# Fitting an antibody Fv to a polar site on a DUF2158 protein

How does an antibody grip a surface where acids and amides lie among small hydrophobic patches? Covering the patches is generally favorable, but each buried polar group needs a partner to replace the water it loses. That is the problem posed by these strands and loops of a DUF2158 domain-containing protein from Psychrobacter. All structures and outcomes here are model predictions rather than experimental findings.

The target sequence: MTNLKLKRPIKVGTQWTHKKQGMVCEILEIWINTQGQAVIESVDENNELSTDSVSSFINNYRKG

The starting Fv: VH: QVQLVQSGAEVKKPGASVKVSCKASGYTFTSHAINWMRQAPGQGLEWMGWINSYNGETKYADKFQGRVTFTLDTSISTAYMELSRLRSDDTAVYYCARPDGFTYGYAYWGQGTLVTVSS VL: DVVMTQSPLSLPVTLGQPASISCRSSQSVLLSRSFTALHWYLQKPGQSPQLLIYKVSNRFSGVPDRFSGSGSGTDFTLKISRVEAEDVGVYYCMQNIGSPATFGQGTKLEIK

Here is the predicted structure of the unmutated complex.
């Protein structure tokens, strides 16, 4: 498990709600990809996986 | 309380189509997908797919791809499942169900709709 | 597709005695270290399925503590410590690690 040093700490196993849709997701993994970007893998309540940059994720999701 | 109320039983002939409705109440309809399952008489449960109630995106199980269509009417908090080119082995109880973001299981189910296909 | 295999398929039990139902998946249903997409449902006669246990071992709201789930990898178990008359029905395990979600064949629990 990797907790990146971010302005807003994001942790594996925490739940986040999409700001517009209201759908909940859970953080599965956070890492630095081969291009040096911080990325998040999450799963929604339909068990669909998504990978997002950290900046895109914070723009679209709120904790809780 | 979360409720999913489905349309009534239907009898169809082979080759016809059926459209089952699922009216949701007790939650923000656009915030949770609607899943569809069916259960043939005396048999187990089979997942058919889901529809994202916010944006209308759908996922269909391969077995039903090309024969099933999920739609929404968000103004009345209702999801629909239409199954075409019916055959006798489509006889089943059809269920709508909603996931729960805490459990990631199907926490809420409609009462079921019996569709009988007979020649 | 992930095949879910339940055992036994028929389970007659004397009131007050324990019951145990096994579920095996054809491949891992682990999505992450703390997220195993394995759930148990009860379908009472004439009713829709109801969620009993989610993520292997967590009881859903309102489920009595005589129900417990356990397991890991591909092998999972639902236990009822003392069977009551209201526990009659068909028990299903289900995985939804992706598409399609799949159910076991069902285990019919009856009072003998």
């Amino acid at each position: 498990m990797t907790n990146l040093k971010l302005k807003r700490p994001i942790k594996v196993g925490t739940q986040w709600t999409h700001k517009k849709q209201g759908m909940v997701c859970e953080i599965l993994e956070i890492w630095i990809n081969t291009q040096g970007q911080a990325v998040i893998e999450s799963v929604d309540e339909n068990n669909e996986l998504s990978t997002d940059s950290v900046s895109s994720f914070i723009n679209n999701y709120r904790k809780g | 309380q979360v409720q999913l109320v489905q349309s009534g039983a239907e009898v169809k002939k082979p080759g016809a189509s059926v459209k089952v409705s699922c009216k949701a109440s007790g939650y923000t309809f656009t915030s949770h997908a609607i899943n569809w399952m069916r259960q043939a008489p005396g048999q187990g449960l089979e997942w058919m797919g889901w529809i994202n109630s916010y944006n209308g995106e759908t996922k269909y199980a391969d077995k039903f791809q090309g024969r099933v269509t999920f739609t929404l009417d968000t103004s009345i908090s209702t999801a629909y499942m239409e199954l075409s080119r019916l055959r006798s082995d489509d006889t089943a109880v059809y269920y709508c169900a909603r996931p729960d973001g805490f459990t990631y299981g199907y926490a809420y189910w409609g009462q079921g709709t019996l569709v009988t296909v007979s020649s | 597709d992930v095949v879910m295999t339940q055992s036994p398929l028929s389970l007659p039990v004397t009131l007050g005695q324990p019951a145990s139902i096994s579920c095996r998946s054809s491949q891992s249903v682990l999505l992450s270290r703390s997220f195993t997409a394995l759930h148990w449902y009860l379908q009472k006669p004439g009713q829709s399925p109801q969620l009993l246990i989610y993520k292997v071992s967590n009881r859903f709201s309102g489920v009595p503590d005589r129900f417990s789930g356990s397991g890991s990898g591909t092998d999972f178990t639902l236990k009822i410590s003392r069977v009551e008359a209201e526990d009659v029905g068909v028990y299903y395990c289900m995985q939804n690690i992706g598409s399609p979600a799949t159910f076991g064949q069902g285990t019919k629990l009856e009072i003998k």

Numbering runs sequentially along each chain rather than following an antibody scheme. Binder residues are marked heavy or light.

## Heavy G101P

What happens when proline replaces glycine in CDR-H3? Heavy G101P is a far poorer predicted binder than the start. The glycine backbone hydrogen-bonds to target Q15, whereas the proline candidate has no reliable placement on the target. Proline restricts a loop's shape, but the contacts do not establish the cause.

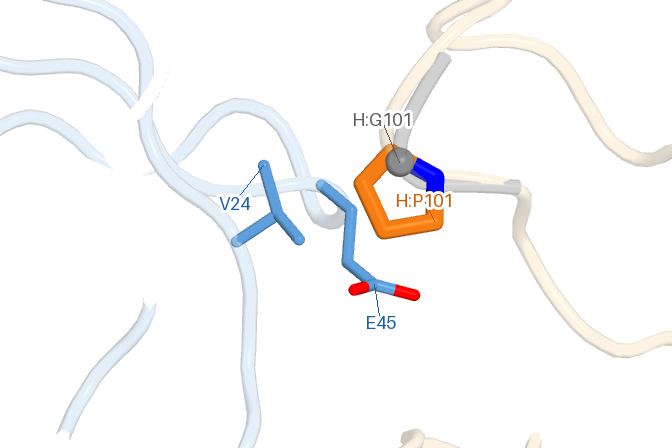
Heavy G101P laid onto the earlier pose near target V24 and E45, with the old side chain gray, the new one orange and target residues blue. In every panel, a dashed line is a polar contact in that particular model; a bond that most other predictions lack is treated as absent in the text.

## Light G98Y

Does CDR-L3 have room for a ring? Light G98Y greatly underperforms the start in silico. Glycine only grazes target N47, and with tyrosine the modelled complex becomes uncertain. The position may need a small or flexible residue.

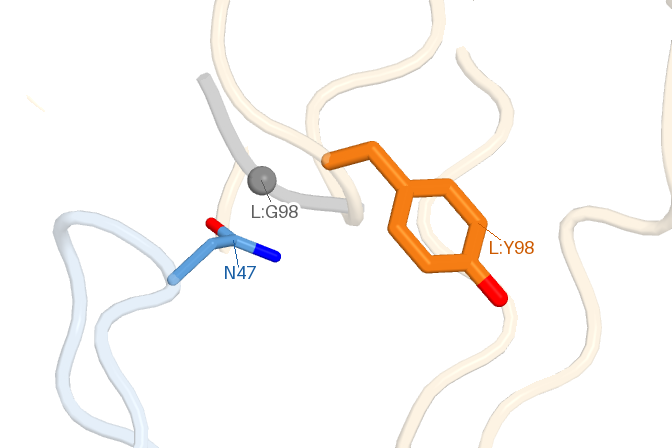
Light G98Y laid onto the earlier pose beside target N47.

## Heavy N35L

Can leucine stand in for a similarly sized asparagine? Heavy N35L is expected to be a weaker binder than the start. This CDR-H1 asparagine hydrogen-bonds to target N46, while leucine keeps no lasting contact. The polar pairing seems to matter.

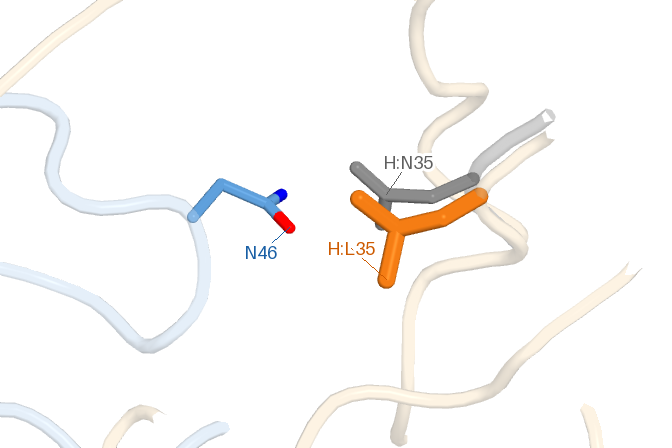
Heavy N35L beside target N46.

## Heavy Y104Q

How does an amide compare with tyrosine in CDR-H3? Heavy Y104Q is a much poorer predicted binder, so the start remains the best design so far. Tyrosine hydrogen-bonds to the backbone of target E26 and lies against V43, D44 and E45. Glutamine yields no dependable binding arrangement, perhaps because it cannot span that surface.

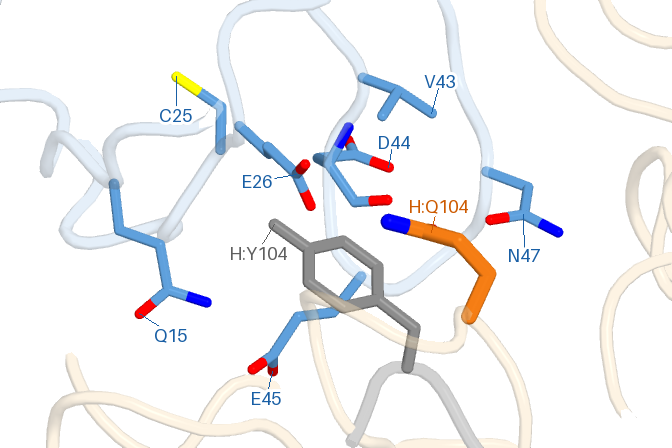
Heavy Y104Q among target E26, V43, D44 and E45.

## Heavy A33Y

Does CDR-H1 have room for a ring? Heavy A33Y outperforms the start in silico by a wide margin and is carried forward. Alanine scarcely reaches target M23 and N46. Tyrosine rests against both, and against D44 and E45, hydrogen-bonding to D44 and, through its backbone, to E45. It probably fills vacant space while giving an acid a polar partner.

Nearby, heavy Y104 trades its bond to the backbone of target E26 for one to the side chain and leaves V43. Heavy W50 loses contact with target N46, and light L31 meets target N47.

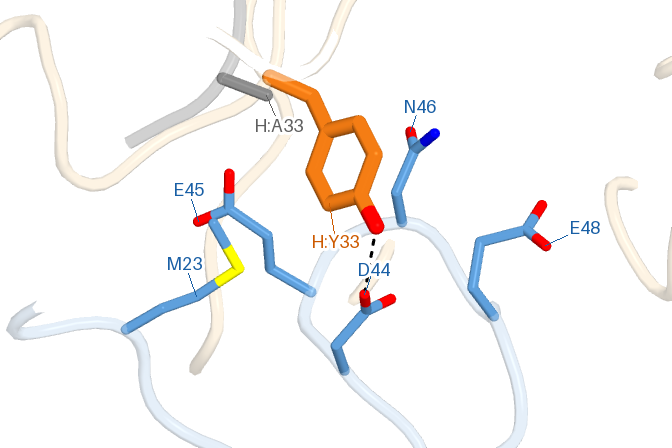
Heavy A33Y among target M23, D44, E45 and N46.

## Heavy G101P alongside heavy Y33

What does proline do with that tyrosine in place? Heavy G101P is now a better predicted binder than the best design so far, and it is kept. The backbone hydrogen bond to target Q15 persists, and the ring adds contact with V24 and E45, although light S32 parts from target L28.

The same edit thus has opposite outcomes in two backgrounds. Heavy Y33 may anchor an arrangement that suits a stiffer loop. Heavy A33Y/G101P becomes the basis for comparison.

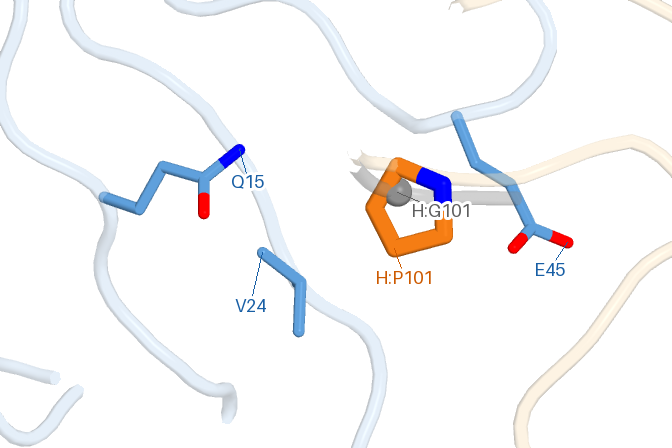
Heavy G101P beside target Q15, V24 and E45.

## Light S99G

Does removing a CDR-L3 side chain matter? Light S99G leaves predicted binding about the same and is not kept. Serine only brushes target E48 and glycine makes no persistent contact, so there appears to be little to lose.

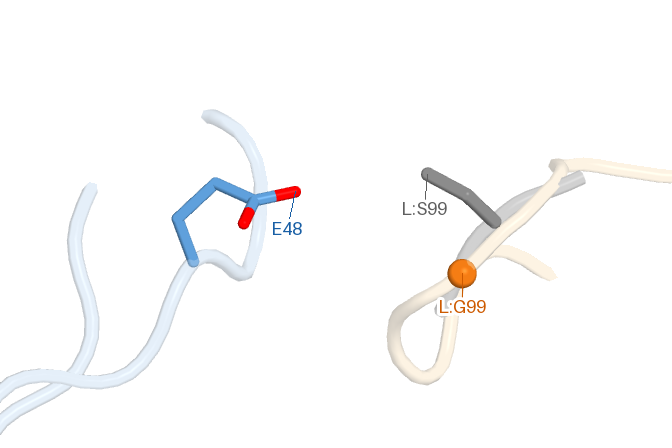
Light S99G near target E48.

## Heavy P101L

What if leucine replaces the new proline? Heavy P101L underperforms the best design so far in silico. Leucine touches target Q15, V24, C25, D44 and E45, but the backbone hydrogen bond to Q15 disappears. Broader contact apparently cannot replace that bond or the shape proline imposes.

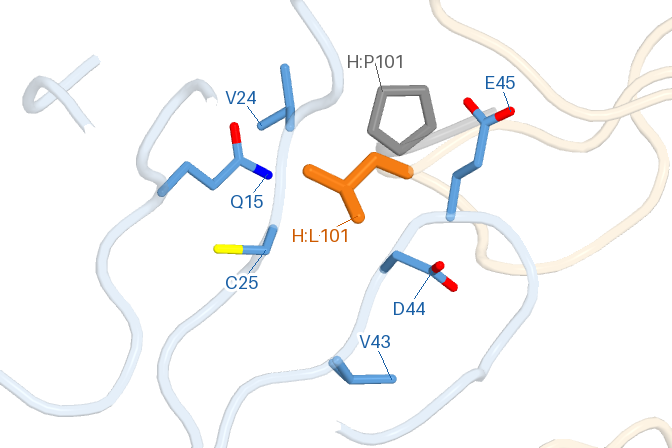
Heavy P101L among target Q15, V24, C25, D44 and E45.

## Heavy P99K

Does a positive charge suit the base of CDR-H3? Heavy P99K is expected to be a far weaker binder. Proline sits against target E45 and N46, while the lysine candidate cannot be placed with any certainty. Despite the neighboring acid, compact shape may matter more here than charge.

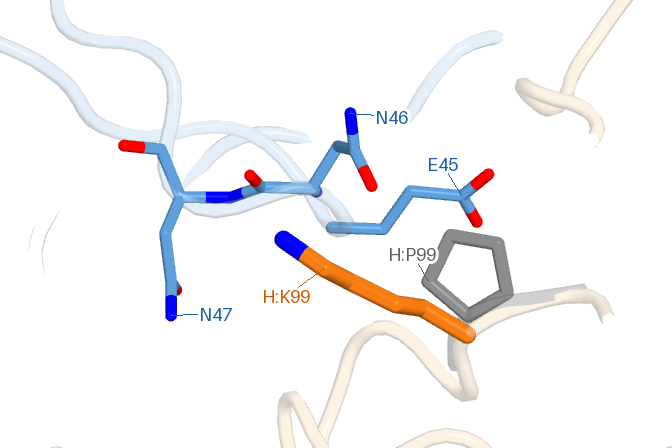
Heavy P99K laid onto the earlier pose near target E45, N46 and N47.

## Light F35M

Can a flexible side chain replace a CDR-L1 ring? Light F35M roughly matches the best design so far in silico and is set aside. Phenylalanine leans on target N47, whereas methionine merely skims E26, V43 and N47. The ring's contact seems dispensable.

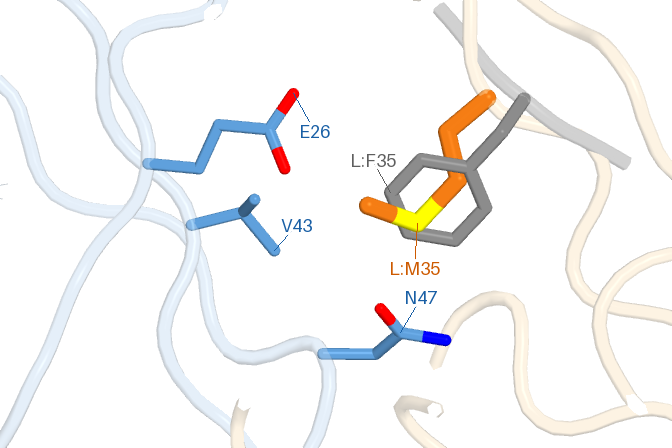
Light F35M near target E26, V43 and N47.

## Heavy Y54T

What follows from shrinking a CDR-H2 tyrosine? Heavy Y54T is a comparable predicted binder and is not adopted. Threonine retains contact with target Q21 and adds M23, suggesting that no ring is required.

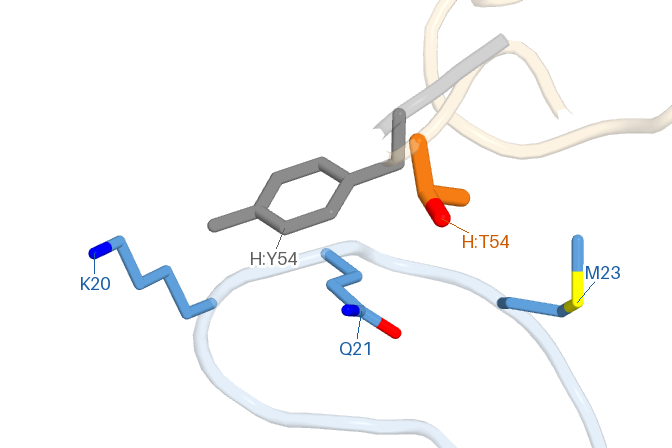
Heavy Y54T near target K20, Q21 and M23.

## Heavy Y104R

How does arginine compare with tyrosine in CDR-H3? Heavy Y104R is expected to bind about equally well, so tyrosine stays. Its hydrogen bond to target E26 becomes a salt bridge, and contact shifts from target D44 and E45 to V43 and N47. Arginine may have the reach that glutamine lacks, though those candidates have different backgrounds.

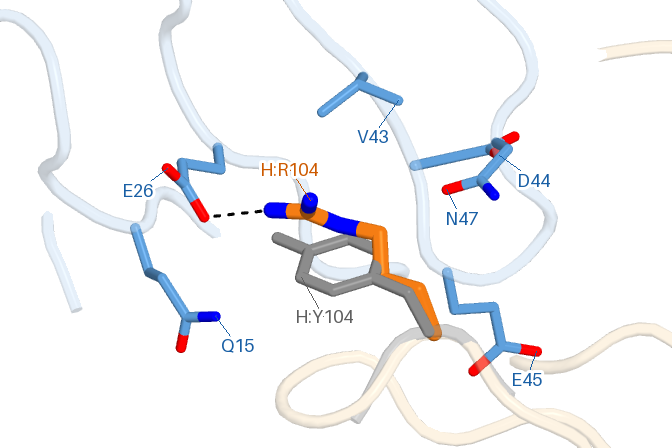
Heavy Y104R among target E26, V43, D44, E45 and N47.

## Light L31Q

What if a CDR-L1 leucine turns polar? Light L31Q makes little difference in silico and is not retained. Leucine contacts target V43 and L49, while glutamine contacts L28. Heavy F102 also meets target Q15 and light F35 meets target V43, which may compensate.

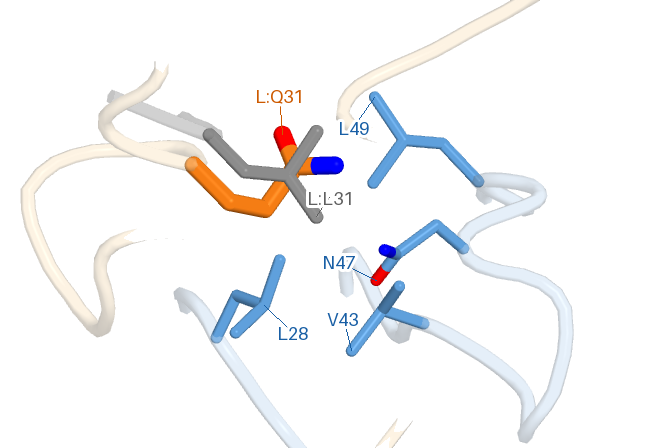
Light L31Q near target L28, V43, N47 and L49.

## Heavy S31R

Does a long, charged side chain suit CDR-H1? With heavy S31R, predicted binding is essentially unchanged, and serine stays. Arginine keeps contact with target G22 but loses serine's hydrogen bond to the Q21 backbone. New contacts of heavy Y54 with target K20 and light F35 with target V43 may offset this.

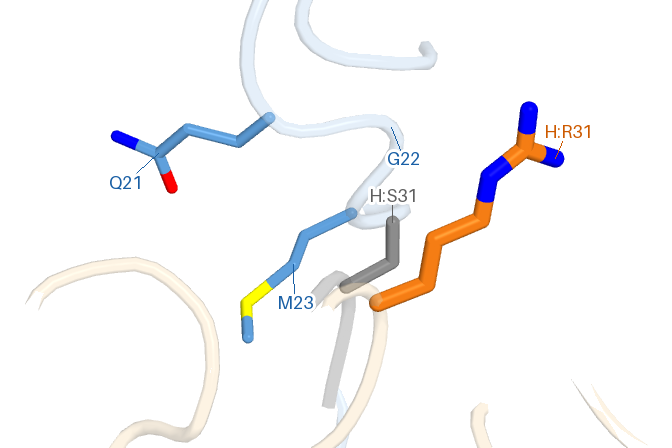
Heavy S31R beside target Q21, G22 and M23.

## Heavy N35F

Can an aromatic ring take the CDR-H1 asparagine's place? Heavy N35F is a far poorer predicted binder than the best design so far. Phenylalanine touches target N46 without the original hydrogen bond. Although heavy F102 gains contact with target Q15, heavy Y33 loses its hold on target D44, and heavy W50 its hydrogen bond to target E48. Like leucine, the ring removes a polar partner, and its bulk probably also displaces its neighbors.

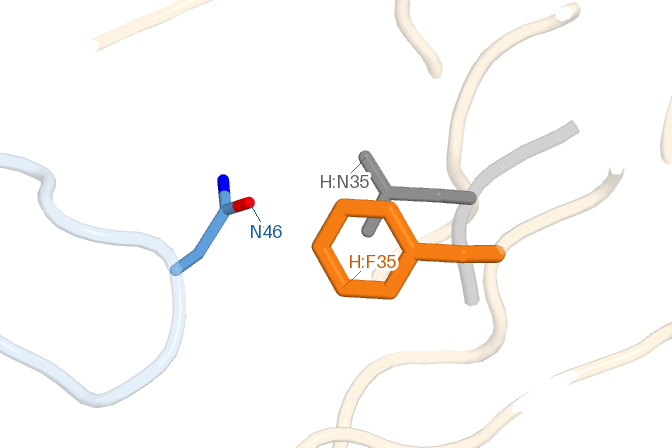
Heavy N35F beside target N46.

## What this target wants

The best design overall carries heavy A33Y/G101P and is expected to be a far stronger binder than the start.

Its sequence: VH: QVQLVQSGAEVKKPGASVKVSCKASGYTFTSHYINWMRQAPGQGLEWMGWINSYNGETKYADKFQGRVTFTLDTSISTAYMELSRLRSDDTAVYYCARPDPFTYGYAYWGQGTLVTVSS VL: DVVMTQSPLSLPVTLGQPASISCRSSQSVLLSRSFTALHWYLQKPGQSPQLLIYKVSNRFSGVPDRFSGSGSGTDFTLKISRVEAEDVGVYYCMQNIGSPATFGQGTKLEIK

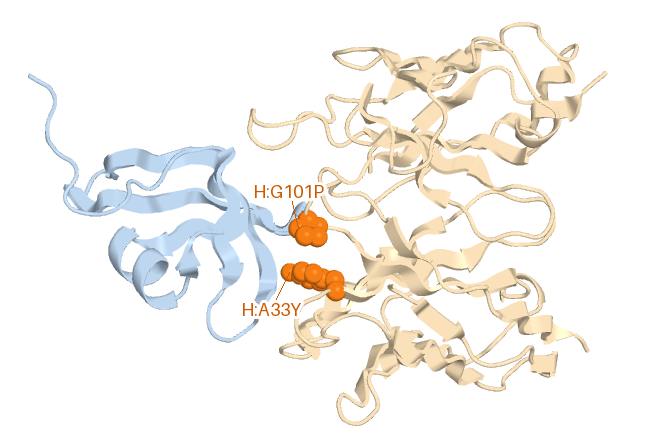
The final complex, with the target pale blue, the binder pale orange and the side chains of heavy A33Y/G101P as orange spheres.

The predictions favor an interface centered on target D44, E45 and N46, combining close fit with hydrogen bonds. That means tyrosine at heavy 33, a small polar asparagine at heavy 35 and compact proline at heavy 99. Proline at heavy 101 is favored once heavy Y33 is present. Heavy 104 suits a large side chain that can bond to target E26, either tyrosine or arginine. Heavy H32, heavy W50 and light N96 add modelled hydrogen bonds to target E45, E48 and N47 respectively, though no candidate tests them.

Heavy 31 and 54 and light 31, 35 and 99 tolerate the edits tried, without predicted gain. The predictions argue against hydrophobic replacements at heavy 35, lysine at heavy 99, leucine at heavy 101 and, at least in the starting background, glutamine at heavy 104 or tyrosine at light 98. Acidic as this site is, none of the added positive charges improves predicted binding.